# Tuning a minibinder against a DUF4352 domain-containing protein

The target, from an unclassified Spirochaetota bacterium, has this sequence, possibly just one domain of the protein: MSAESEGLTASLTFRDDAGLNREFGNEANPYRTEYNKMQFRRRMVFELTLSNGASQDYRFQLADCELQYGGKTVRATSAFQLIEEWRLMDSSRKMAAQKEPIIKKTLVATQKMVPPGTTLRGLVLFQGNLPAHGLARITIPGIEERSYLQFDYEF

The 90-residue binder starts as: SFTASQLSDEDRFKLYDIAFNMVDLDAAELERFLKENGFSEEQIRYIMDAFAEFKRQLPGAGSPFLAVFFILLPTPEAKQEFVERYREFQ

The site centres on a target helix bearing F80, Q81, E84, E85 and L88. Binder helices 4 and 5 lie against it, with F82, R85, Y86 and F89 gathered around target F80. Off to the sides, binder F13 and Y16 touch target M38, and binder D24 pairs with target R75.

All structures and binding changes here are computed predictions, not observations. Each step changes the parent sequence, meaning the best binder so far, and is compared with it.

## Step 1: L66V

Binder L66, in helix 4, rests on target F80 and Q81. L66V likely leaves complex formation unaffected, so the parent sequence stays. Valine keeps F80 and loses Q81, which binder F69 now touches, perhaps making up for the shorter side chain.

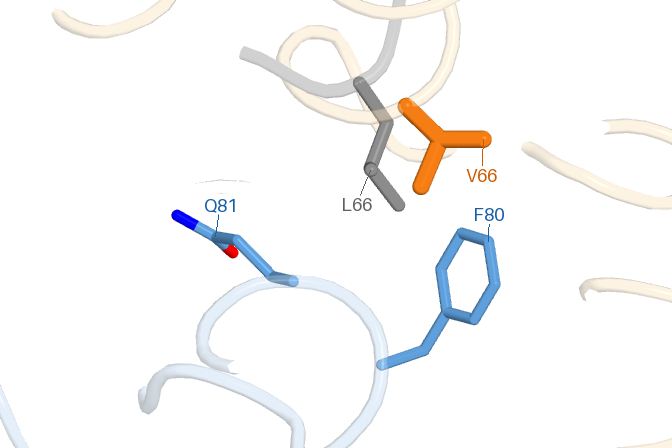
L66V beside target F80 and Q81, with the old side chain gray, the new one orange and target residues blue. These views use one predicted model apiece and draw its polar contacts as dashes; some don't hold up in repeat predictions, and the text doesn't count them.

## Step 2: S63A/R85Q

Binder loop residue S63 hydrogen-bonds to target Q81, while R85 in helix 5 lies on target F80 and forms a salt bridge with E84. After S63A/R85Q, the binder is predicted to bind far more loosely, and the pair is dropped. The model cannot place this variant reliably. Losing both the hydroxyl and the charge is a plausible cause, but their shares cannot be separated.

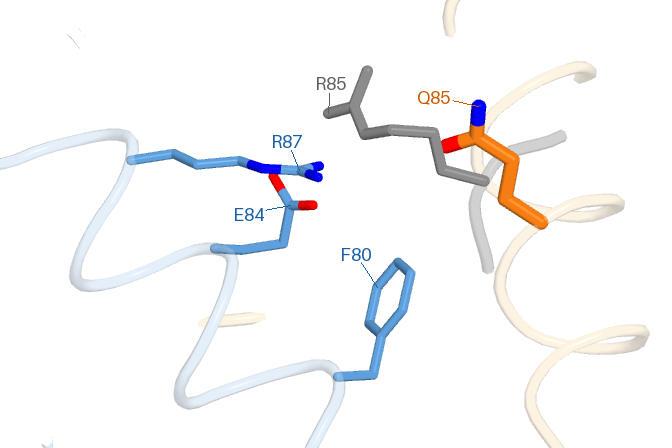
R85Q with target F80, E84 and R87.

## Step 3: F65Y/F82L

Binder F65 in helix 4 covers target Q81 and E85, and F82 in helix 5 meets target F80 and E84. According to the prediction, F65Y/F82L binds worse than the parent sequence, which stays. With the pose uncertain, either the added hydroxyl or the lost ring could be responsible.

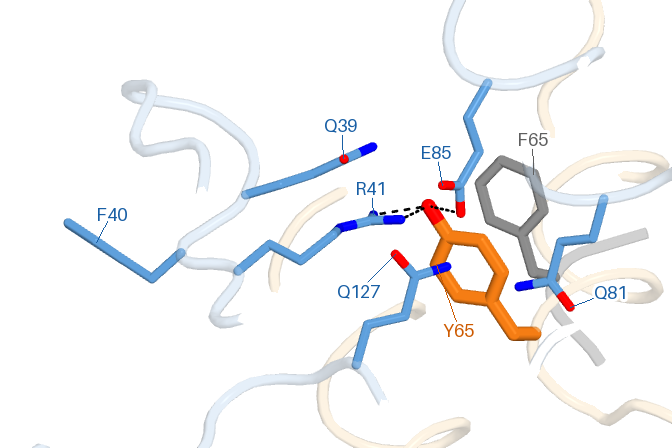
F65Y amid target residues including R41, Q81 and E85.

## Step 4: Y86F

Binder Y86, in helix 5, leans on target F80. In the Y86F variant, the predicted association is weaker, so tyrosine stays. No dependable pose emerges, and the original contacts do not explain why the hydroxyl should matter.

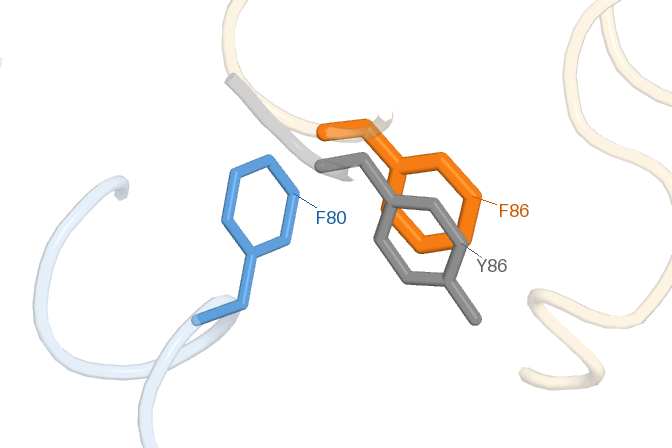
Y86F next to target F80.

## Step 5: F82H

Binder F82, against target F80 and E84, now changes alone. F82H gives a predicted looser binder and is set aside. Its placement is unresolved, but histidine is smaller and more polar, and the position may want a full hydrophobic ring.

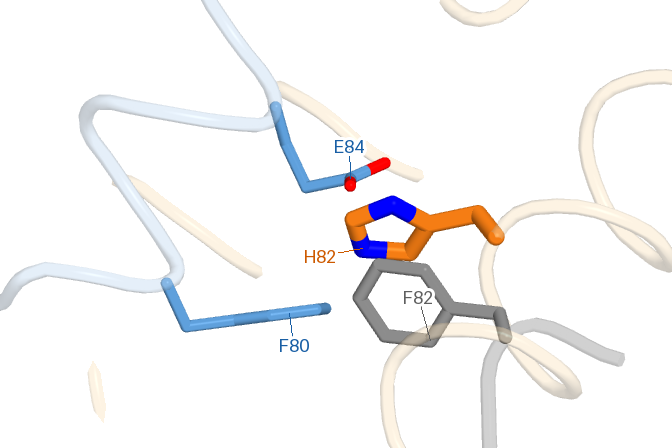
F82H with target F80 and E84.

## Step 6: S63K

This change replaces the binder serine that hydrogen-bonds to target Q81. S63K likely disfavors complex formation and is not kept. There is no trustworthy pose to inspect, though a long, charged lysine would be a poor substitute for a short hydroxyl.

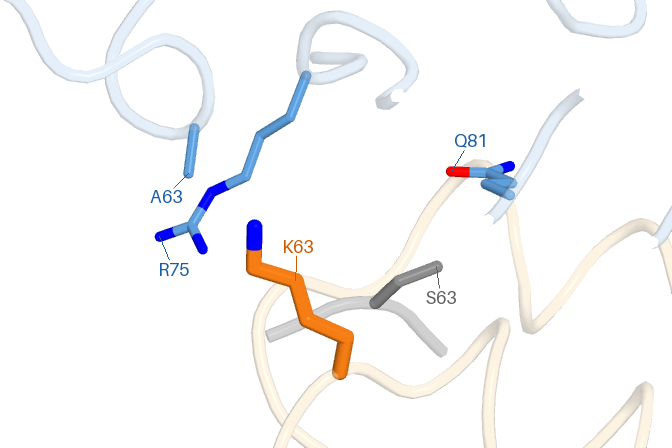
Binder change S63K with the target's A63, R75 and Q81.

## Step 7: F20D

Binder F20, in helix 1, has no consistent contact with the target. After F20D, the binder is predicted to bind more tightly, and this becomes the parent sequence. Aspartate forms a salt bridge with target K72, touches G128 and hydrogen-bonds to the N129 backbone, while binder F65 reaches target R41. A carboxylate seems to suit this basic edge of the site, which the ring left unused.

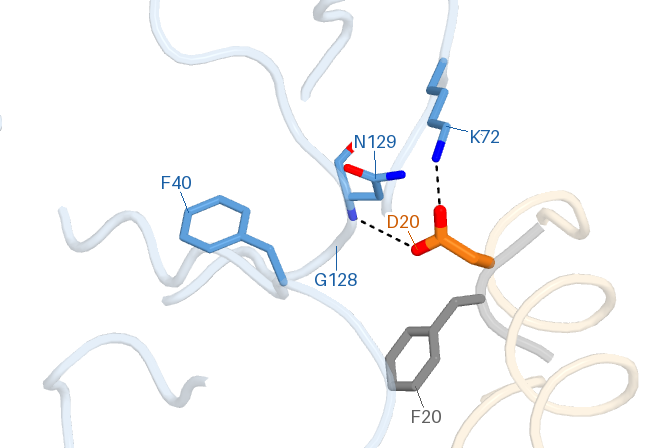
F20D with target F40, K72, G128 and N129.

## Step 8: D20P

Binder D20 engages target K72, G128 and N129. According to the prediction, D20P binds worse than the parent sequence, so aspartate stays. Proline holds none of these contacts, and the bridge from binder D24 to target R75 also disappears. Besides removing the charge, proline may distort helix 1.

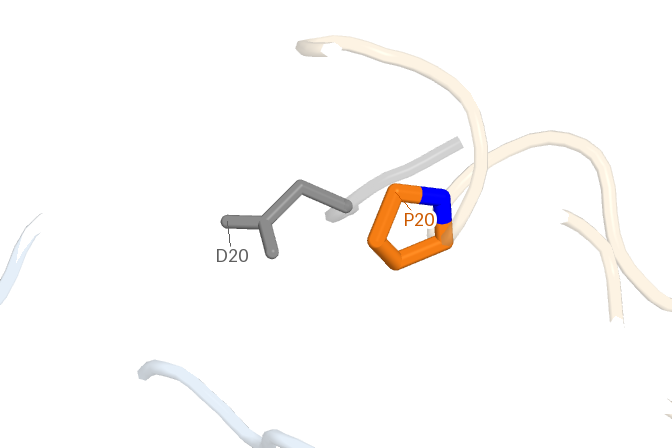
D20P, with the old binder laid onto the new pose and no target residue near enough to draw.

## Step 9: F69L

Binder F69, in helix 4, sits against target E84 and L88. In the F69L variant, the modelled association is stronger, and the change is carried forward. Leucine touches target E84 and E85, binder L72 takes up target L88, and binder R85 settles back onto F80, although D20 loses its bond to N129. The smaller hydrophobic side chain may let the helices seat better.

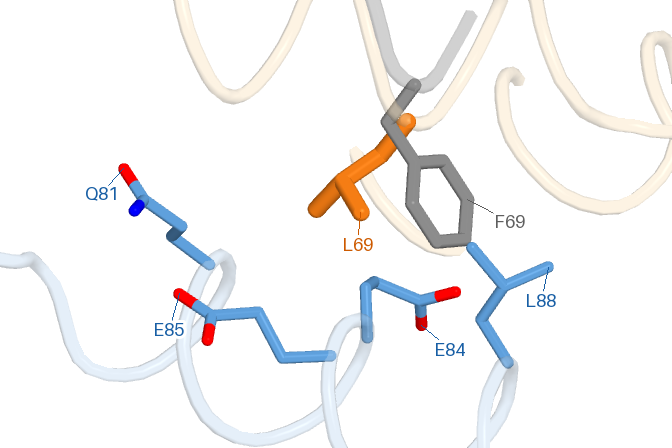
F69L with target Q81, E84, E85 and L88.

## Step 10: Y16M/D17N

In helix 1, binder Y16 now only grazes target L88, and D17 only grazes target N129. Y16M/D17N gives a predicted tighter binder and becomes the parent sequence. Both new residues remain marginal, but binder D20 now meets target R41, and L69 takes over target L88 from L72. The benefit may be indirect, and neither change can be credited alone.

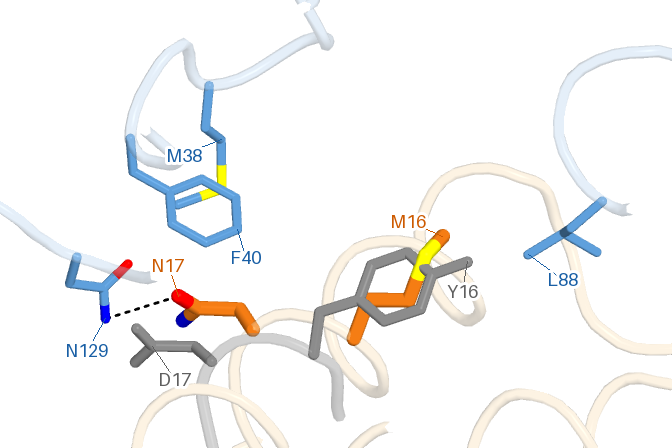
Y16M/D17N with target M38, F40, L88 and N129.

## Step 11: V23I

Binder V23, in a loop, lies on target strand residues T73 and R75. V23I likely makes no difference to complex formation, so valine stays. Isoleucine also reaches target V74, suggesting there is room here but little reward for filling it.

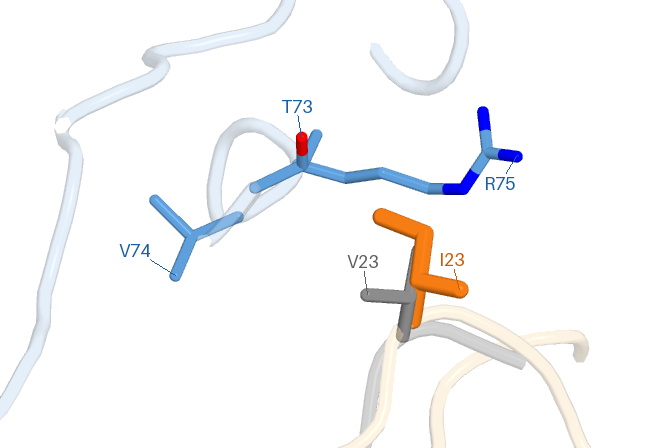
V23I with target T73, V74 and R75.

## Step 12: R85N

Binder R85 touches target F80 and bridges to E84, though it also sits close to the like charge of target R87. After R85N, the binder is expected to bind more loosely, and arginine stays. Asparagine keeps only F80. The salt bridge and long side chain appear to be worth more than any relief from repulsion.

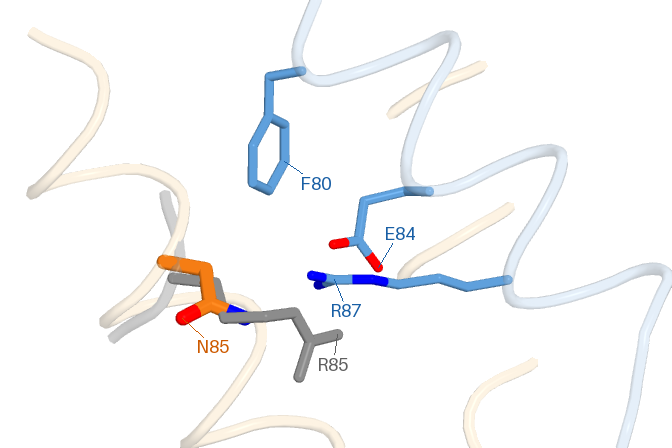
R85N with target F80, E84 and R87.

## Step 13: F13R/S63N

Binder F13, in helix 1, rests on target loop residues N36 and M38, and S63 bonds to target Q81. According to the prediction, F13R/S63N binds worse than the parent sequence, which stays. Arginine just brushes target K37 and M38, while asparagine preserves the Q81 hydrogen bond. Poorer packing at 13 or extra bulk at 63 could account for the loss.

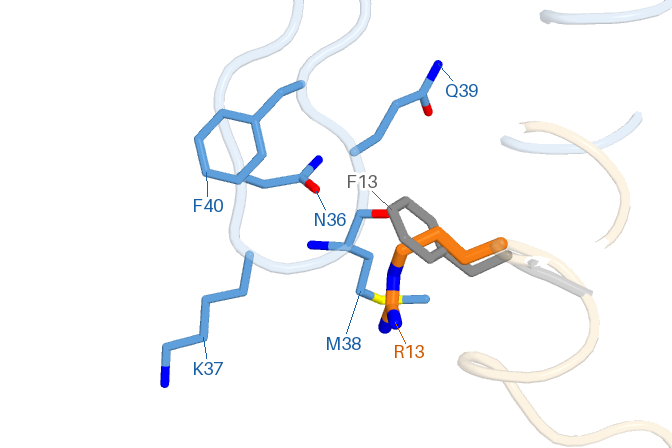
F13R beside the target stretch from N36 to F40.

## Step 14: G60E

Binder G60 lies in a loop with no lasting target contact. In the G60E variant, predicted binding is about as strong as before, so glycine stays. Glutamate finds no partner either, which probably explains the indifference.

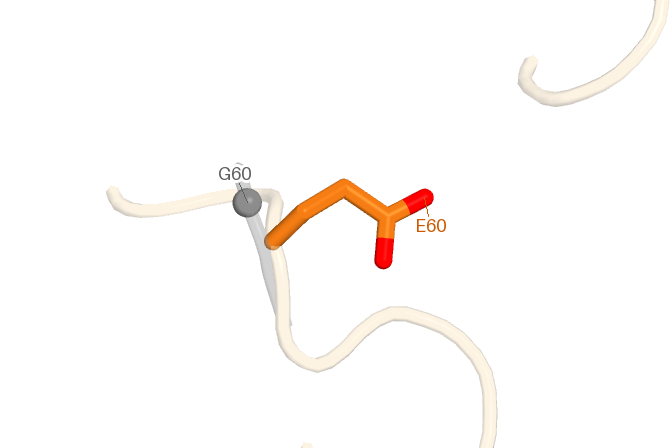
G60E, with no target residue close enough to draw.

## Step 15: N17A

Binder N17 makes only glancing contact with target N129. N17A gives a binder predicted to be about as tight as the parent sequence, and is not adopted. Alanine touches target F40, and binder M16 meets target M38. The asparagine amide therefore seems dispensable.

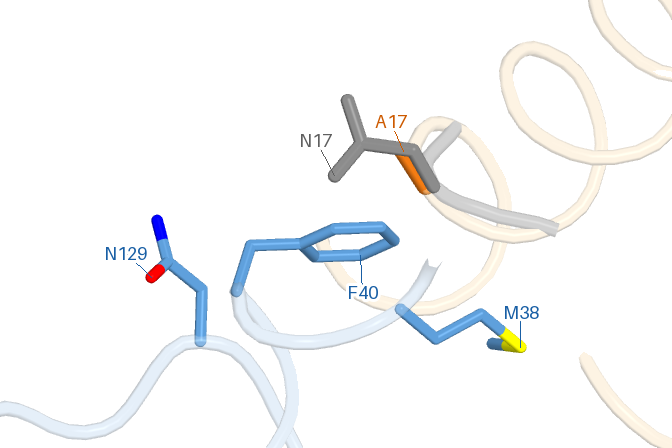
N17A with target M38, F40 and N129.

## Step 16: F13R/F65M

Binder F13 contacts target N36 and M38, while F65 spans target R41, Q81 and E85. F13R/F65M likely leaves complex formation much as it was, so the parent sequence stays. Arginine lies along target M38 and Q39, and methionine keeps Q81 and E85. Arginine being tolerated here casts suspicion on S63N in step 13, although F65M could be masking a cost.

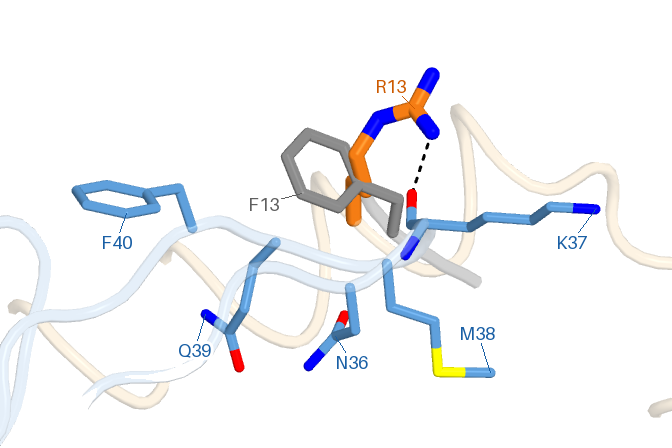
F13R with target N36, K37, M38, Q39 and F40.

## Step 17: L69E

Binder L69 nestles against target E84, E85 and L88. After L69E, the binder is predicted to bind far more loosely, and leucine stays. Glutamate loses E84 and L88 and puts its charge beside target E85. Repulsion and lost hydrophobic packing probably compound each other.

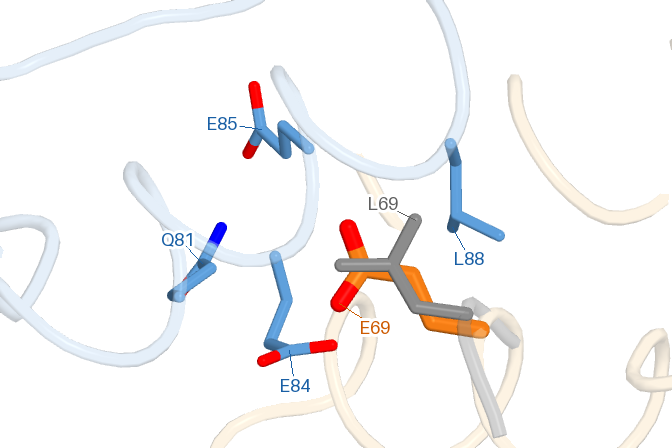
L69E with target Q81, E84, E85 and L88.

## What this target wants

The best design combines Y16M, D17N, F20D and F69L. It has a confidently modelled interface and is predicted to bind far better than the starting binder.

Its sequence is: SFTASQLSDEDRFKLMNIADNMVDLDAAELERFLKENGFSEEQIRYIMDAFAEFKRQLPGAGSPFLAVLFILLPTPEAKQEFVERYREFQ

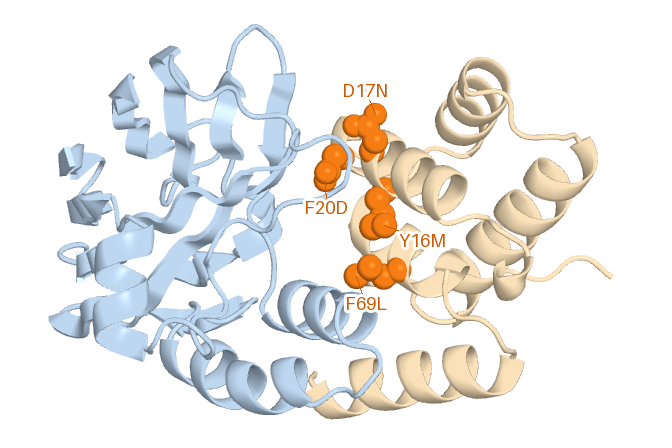
The final complex, with the target pale blue, the binder pale orange and the side chains that differ from the start as orange spheres.

The predictions favor an aromatic cluster around target F80, supplied by binder F82, Y86 and F89 with L66 alongside, though F89 was never varied. Binder R85 adds a salt bridge to target E84. Along the same target helix, they favor a small hydrogen-bonding serine at binder 63, a nonpolar side chain at 65 and leucine over phenylalanine at 69.

At the basic edge, they favor aspartate at binder 20, which pairs with target R41 in the final model, while the untested D24 holds target R75. Methionine at 16 and asparagine at 17 are favored as a pair. Binder positions 17, 23, 60 and 66 accept the alternatives tried without predicted gain.

Above all, the predictions argue against negative charge at binder 69 and against removing the S63 hydroxyl and R85 charge together. They also disfavor proline at 20, lysine at 63, histidine at 82, asparagine at 85 and phenylalanine at 86.